# Tuning a nanobody against an oxidized purine nucleoside triphosphate hydrolase

Target, oxidized purine nucleoside triphosphate hydrolase from Candidatus Berkelbacteria: MQKMTLVFVIDGQRILLAMKKQGFGKGRYNGLGGKVKTGENIEQAAKREAREECGIKITKMHKRGVLVFYPDKFLDGVEVHIYLAGKFTGAPKETKEMKPKWFKLTKIPYDKMWDGDKYWMPFFLAGKKFKGEFIFDRDDRMVSCELQTAENF

Starting nanobody, numbered sequentially along the chain: QVQLQESGGGLVQAGGSLRLSCAASGRTSDILQMGWFRQAPGKEREFVATILVLSGIEYYTDSVKGRFTISRDNAKNTVYLQMNSLKPDDTAVYYCAALVVIRFTKDGLGPVDYWGQGTQVTVSS

Co-folded model of the target and the binder:
Amino acid sequence: MQKMTLVFVIDGQRILLAMKKQGFGKGRYNGLGGKVKTGENIEQAAKREAREECGIKITKMHKRGVLVFYPDKFLDGVEVHIYLAGKFTGAPKETKEMKPKWFKLTKIPYDKMWDGDKYWMPFFLAGKKFKGEFIFDRDDRMVSCELQTAENF
Amino acid sequence: QVQLQESGGGLVQAGGSLRLSCAASGRTSDILQMGWFRQAPGKEREFVATILVLSGIEYYTDSVKGRFTISRDNAKNTVYLQMNSLKPDDTAVYYCAALVVIRFTKDGLGPVDYWGQGTQVTVSS
Repeated sequence: MQKMTLVFVIDGQRILLAMKKQGFGKGRYNGLGGKVKTGENIEQAAKREAREECGIKITKMHKRGVLVFYPDKFLDGVEVHIYLAGKFTGAPKETKEMKPKWFKLTKIPYDKMWDGDKYWMPFFLAGKKFKGEFIFDRDDRMVSCELQTAENF
Repeated sequence: QVQLQESGGGLVQAGGSLRLSCAASGRTSDILQMGWFRQAPGKEREFVATILVLSGIEYYTDSVKGRFTISRDNAKNTVYLQMNSLKPDDTAVYYCAALVVIRFTKDGLGPVDYWGQGTQVTVSS
């Protein structure tokens, strides 16, 4: 199963999201992340993707969750490792891949994110560790989920 | 290790209102989703409404939308079902349900972890 990373940066009462400009997930806001490459661990991949996508250097992260997403019932799932950035430098920059934007924590644009995010983001924002599985249809709507708190990953 | 106790059922005229309560006790910190089911005589138990503990997202079966409201008091570990504009077809035993894993499908809830004892609601013409 392909492993992927997802990192959220929170600064005071704001969360950094980025609009995907091309490819899978185009037109949706998400955290920073991508595929884990051969020869790197998950945290290395998360830091690399944040740098490449928006010019953010992450120096410390806190694991929050592991979610399996099935973007189409006929495709293999992806295992997404979700982190909170504990320490970072740099100002977010638009790149070929992503257009960053700060949102107030009370105004997260769920209608412009993956349909499942409204279910697991509250766990993330409450400081809980979590695990789950989300199944989407071909129109990118959530068909089902299982989601629970976790102590370990 | 979670116990659920319903209350608030009774006899009411069509068009009337009732408020059901379900108090949870035991290991209530594990509960992530609560809801209500109902069972009329000779019929299978059917989903009515659910609420997610952390997000407060609510979901209702079509036949009760706009008439029933689910809510939760986190401090009391209690879920409520406000039932307005009651119809004779709403007559049933109402069961509280609790889940320690969120289980959402296009058809409602997945398997329930804990059930209450039930409370009778009777709606007369």

All structures and binding outcomes here were computed, with no affinity measurements behind them.

## Trial 1

L32Y+K106E left predicted affinity about the same. In CDR1, Tyr32 kept leucine's contact with target Phe123 but traded Gln148 for Thr149. In CDR3, Glu106 only grazed target Val143, losing lysine's backbone hydrogen bond. Binder Leu54 and Phe104 also lost packing against target Lys128 and Cys145, respectively. The starting design remained the parent sequence.

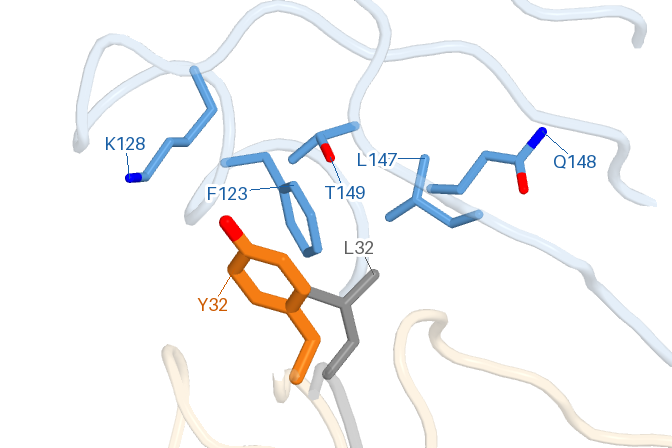
L32Y near target Phe123, Gln148 and Thr149, with the old side chain gray, the new one orange and target residues blue. Throughout, dashed lines are the polar contacts of just the one model drawn; only those that persist from model to model count as bonds in the text.

## Trial 2

R103N+F104W made little difference to predicted binding and was not kept. Neutral Asn103 gave up arginine's salt bridge to target Glu146. The larger Trp104 rested against target Met142 instead of Tyr119 and Cys145, although its backbone still hydrogen-bonded to Cys145.

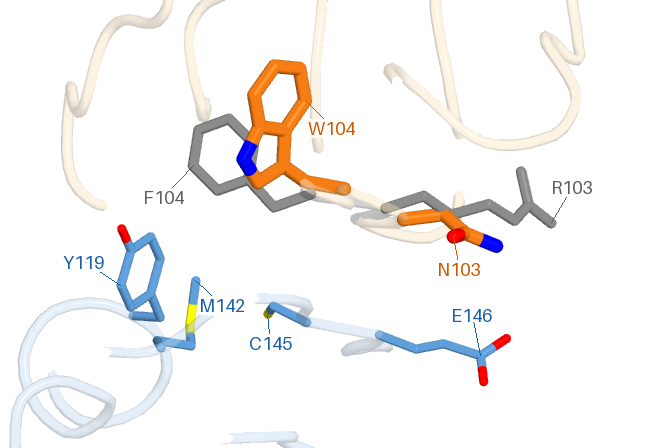
R103N and F104W beside target Tyr119, Met142, Cys145 and Glu146.

## Trial 3

With S55G+F104L, predicted affinity rose, giving a new parent sequence. Leu104 preserved phenylalanine's packing against target Tyr119 and Cys145, plus the backbone hydrogen bond. In CDR2, Gly55 lost most of serine's contact with target Pro122, and Leu54 left target Lys128. Leucine may have fitted more comfortably, or glycine may have relaxed the loop, but the contacts did not explain the gain.

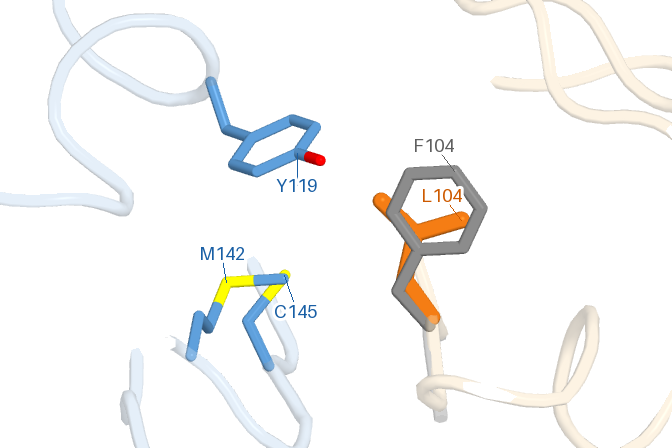
F104L near target Tyr119, Met142 and Cys145.

## Trial 4

I57L+I102S was predicted to weaken binding greatly and was discarded. Leu57 in CDR2 lay against target Lys118 and Tyr119, as isoleucine had. Ser102 in CDR3 retained the packing and backbone hydrogen bond with target Leu147 but lost Phe123, while binder Leu52 lost target Tyr119. A small hydroxyl side chain covers an aromatic ring poorly, making I102S the likelier cause.

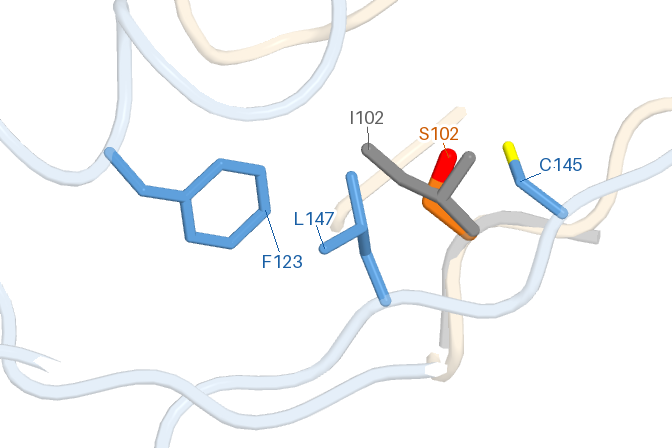
I102S beside target Phe123, Cys145 and Leu147.

## Trial 5

G55S+V101I+K106I lowered predicted affinity, so the parent sequence stayed. Ser55 regained target Pro122, and Leu54 regained target Lys128. In CDR3, Ile101 met target Gln148 as valine had, and Ile106 kept the backbone hydrogen bond to target Val143. Restoring contacts was evidently not enough, and no single mutation could be blamed.

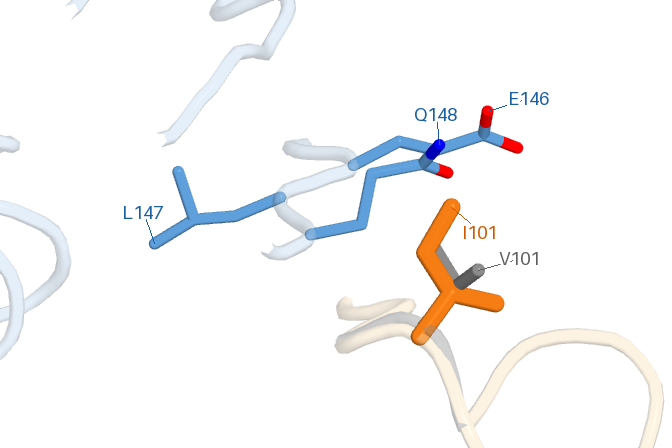
V101I near target Glu146, Leu147 and Gln148.

## Trial 6

After V100E+K106E+L109I, predicted affinity was essentially unchanged, and these CDR3 mutations were dropped. Glu106 leaned against target Val143 in place of lysine's backbone hydrogen bond. Position 100 only brushed target Gln148 and position 109 had no lasting contact, before or after, which may explain their tolerance.

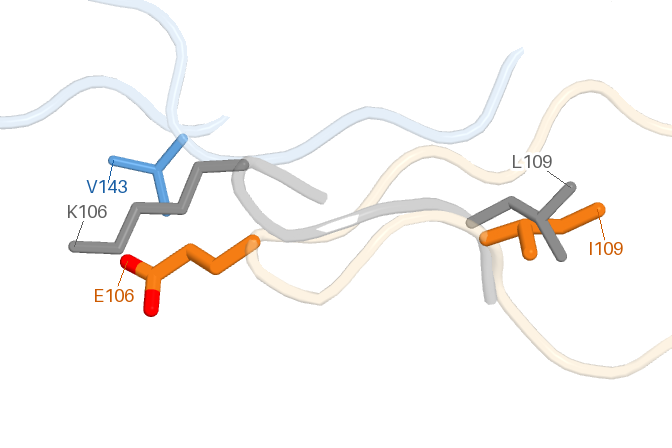
K106E and L109I, with target Val143.

## Trial 7

L52F+I57V+L104V made the nanobody far less likely to bind, by the model, and was set aside. Phe52 in CDR2 still met target Tyr119, but the shorter Val57 lost that ring and scarcely reached Lys118. Val104 kept leucine's contacts and added target Met142. Poorer packing around Tyr119 was a plausible cause, though the mutations were not separated.

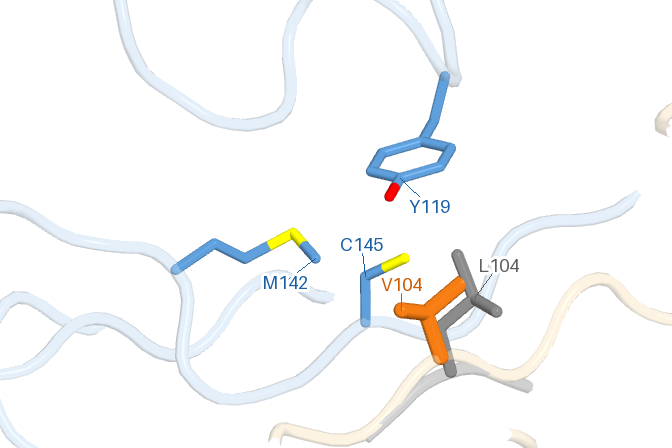
L104V beside target Tyr119, Met142 and Cys145.

## Trial 8

Under L32Y+D107Y, predicted affinity decreased, and neither mutation was retained. Tyr32 again stayed against target Phe123 while exchanging Gln148 for Thr149. Position 107 in CDR3 had no persistent target contact as aspartate or tyrosine. Since L32Y had appeared harmless in trial 1, an indirect effect of D107Y on the loop was possible.

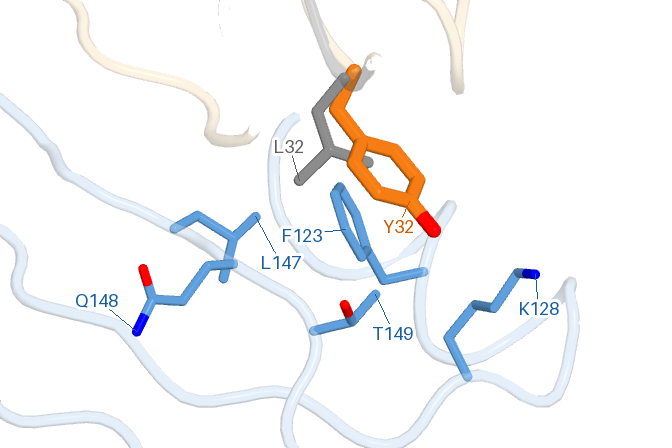
L32Y near target Phe123, Gln148 and Thr149.

## Trial 9

L32Y+V101A+K106E was predicted to strengthen binding and became the parent sequence. Tyr32 contacted target Phe123 and Thr149, while Glu106 replaced lysine's backbone hydrogen bond with packing against Val143. Ala101 still reached target Gln148, and binder Leu54 gained packing against target Pro122.

L32Y+K106E had been neutral in trial 1, hinting that the smaller alanine helped the loop settle. That trial used a different parent sequence, however, so V101A was not isolated.

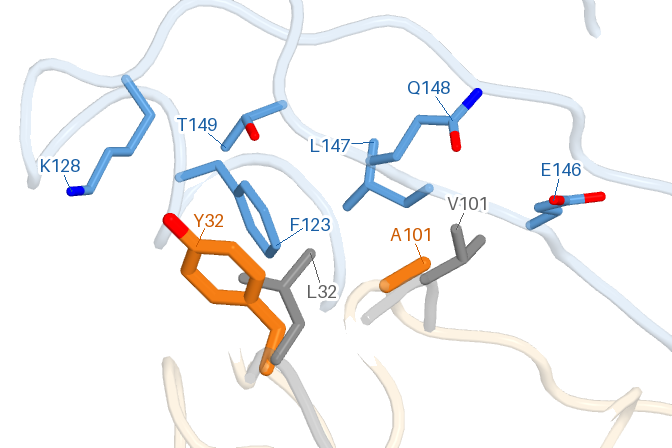
L32Y and V101A near target Phe123, Glu146, Gln148 and Thr149.

## Trial 10

With L54F+I57M, predicted affinity fell, and the pair was not adopted. Phe54 kept leucine's contacts with target Pro122 and Phe123 and extended to Ala126. Met57 covered target Lys118 and Tyr119, like isoleucine. The contacts showed no obvious defect, though a bulky ring or flexible methionine may have fitted this helical surface less well.

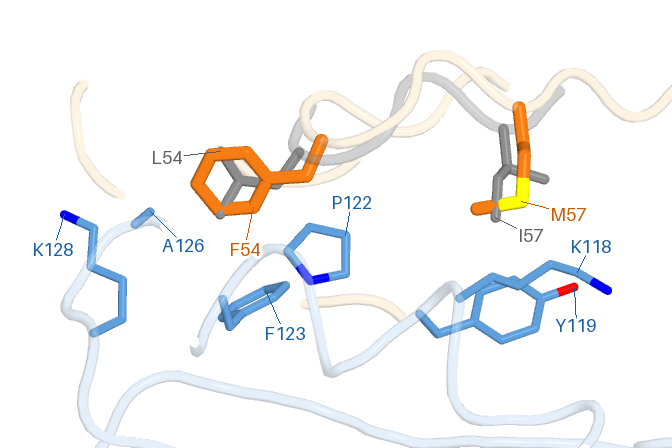
L54F and I57M beside target Lys118, Tyr119, Pro122, Phe123 and Ala126.

## Trial 11

I57L+E58T+V100E had no clear effect on predicted affinity, so the parent sequence stood. Leu57, hydrophobic and the same size as isoleucine, maintained contact with target Lys118 and Tyr119. Position 58 in CDR2 made no regular target contact either way, and Glu100 just skimmed target Gln148, where valine had no stable contact.

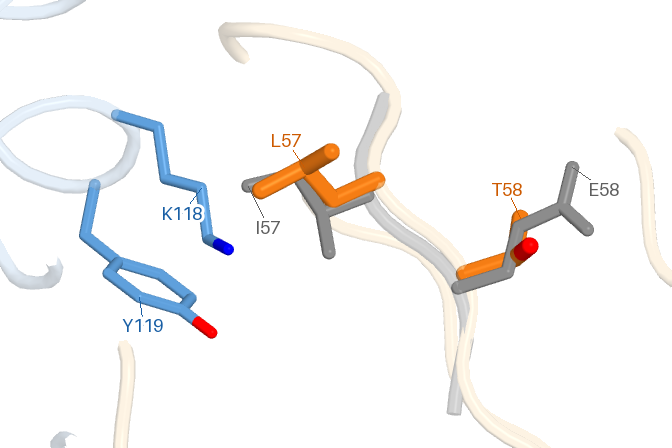
I57L and E58T, with target Lys118 and Tyr119.

## Trial 12

Y32H+R103N+E106S caused a large drop in predicted affinity and was discarded. His32 kept tyrosine's partners, target Phe123 and Thr149, but with a smaller, more polar ring. Asn103 lost the packing and salt bridge with target Glu146, and Ser106 hardly reached target Val143. Because R103N had been tolerated in trial 2, the salt bridge alone was an unconvincing explanation, and several losses may have added up.

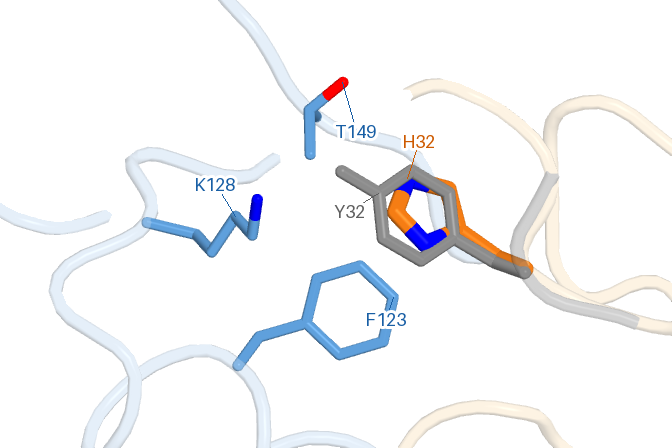
Y32H near target Phe123, Lys128 and Thr149.

## Trial 13

For L54I+I57K+A101F, predicted affinity fell sharply, and the variant was dropped. No reliable bound arrangement emerged, so its contacts were unknown. In the parent sequence, Leu54 met target Pro122 and Phe123, Ile57 met Lys118 and Tyr119, and Ala101 met Gln148. Altered branching at 54, a positive charge near target Lys118, or crowding at 101 could each have contributed.

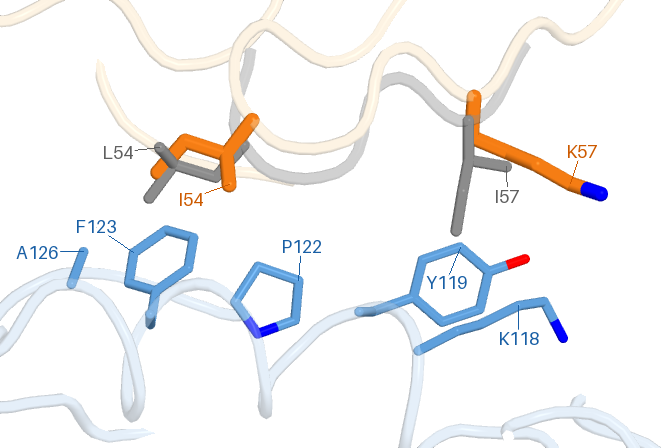
L54I and I57K, with target Lys118, Tyr119, Pro122 and Phe123.

## Trial 14

I57L+V100E held predicted affinity roughly level and was not carried forward. Leu57 again preserved the contacts with target Lys118 and Tyr119, and Glu100 only edged up to target Gln148. This matched trial 11, suggesting that E58T had mattered little there. Leucine's repeated tolerance also strengthened the case against I102S in trial 4.

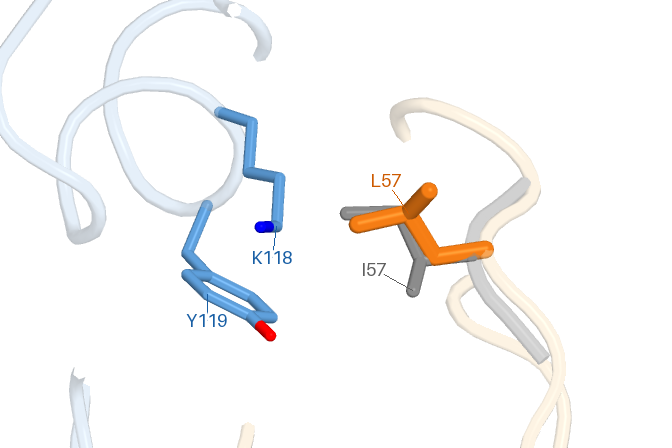
I57L beside target Lys118 and Tyr119.

## Trial 15

With E58T+L99N, the nanobody was about as likely to bind, by the model, and the parent sequence was retained. Neither position 58 in CDR2 nor 99 in CDR3 consistently touched the target, before or after. Binder Leu104 gained target Met142, and Glu106 gained a backbone hydrogen bond to target Val143, without evident benefit.

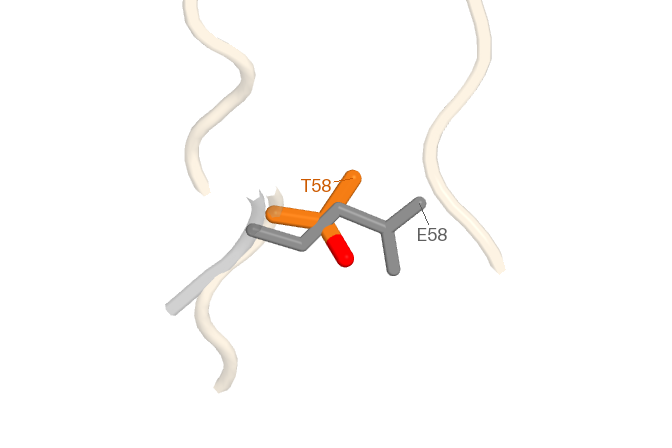
E58T, with no target residue close enough to be drawn.

## Trial 16

L54V+L104D decreased predicted affinity steeply and was not kept. The model found no dependable placement for the nanobody. Valine shortened a side chain that had reached target Pro122 and Phe123, while aspartate put a charge where leucine had nestled against target Tyr119 and Cys145. Burying that charge would probably be costly, but either mutation could have contributed.

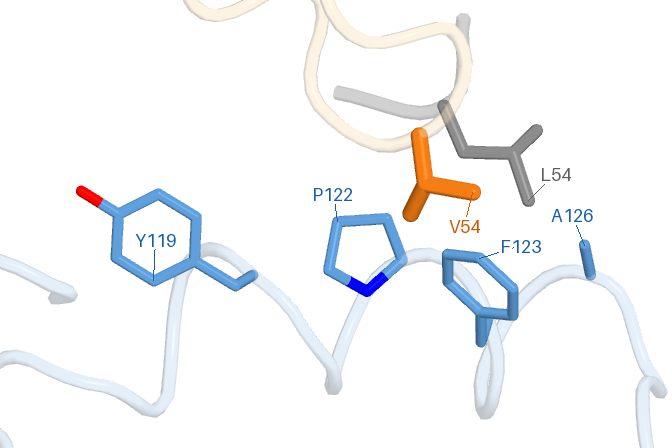
L54V laid onto the earlier design's pose, near target Tyr119, Pro122, Phe123 and Ala126.

## The final design and what the target favors

The best design came from trial 9 and carried L32Y+S55G+V101A+F104L+K106E. Its predicted affinity was far higher than the starting design's, and its interface was confidently modelled.

Final sequence: QVQLQESGGGLVQAGGSLRLSCAASGRTSDIYQMGWFRQAPGKEREFVATILVLGGIEYYTDSVKGRFTISRDNAKNTVYLQMNSLKPDDTAVYYCAALVAIRLTEDGLGPVDYWGQGTQVTVSS

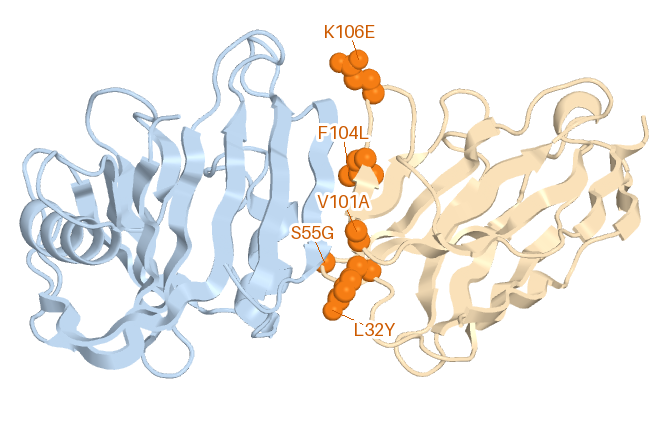
The whole final complex, with the target pale blue, the binder pale orange and side chains that differ from the start as orange spheres.

On the target's helix, the predictions favored medium-sized hydrophobic binder residues: Leu52 against Tyr119, Leu54 against Pro122 and Phe123, and isoleucine or leucine at 57 against Lys118 and Tyr119. Binder Tyr59 also lay against target Tyr119 and hydrogen-bonded to it, while Tyr32 covered target Phe123 and Thr149.

Along the target's strand, they favored Ile102 and Leu104, whose backbones hydrogen-bonded to target Leu147 and Cys145 while their side chains reached Phe123 and Tyr119, respectively. Binder Arg103 paired with target Glu146, though it was not always essential. Small residues at 55 and 101, and glutamate at 106, accompanied the gains, while 58, 99, 100 and 109 tolerated the substitutions tried.

With the caveat that mutations always came in groups, the predictions argued against shrinking the hydrophobic side chains at 54, 57, 102 and 104, introducing polar or charged groups there, or adding bulk at 52, 54 and 101. They favored a close hydrophobic fit around target Tyr119 and Phe123, with CDR3's backbone paired to the neighboring strand.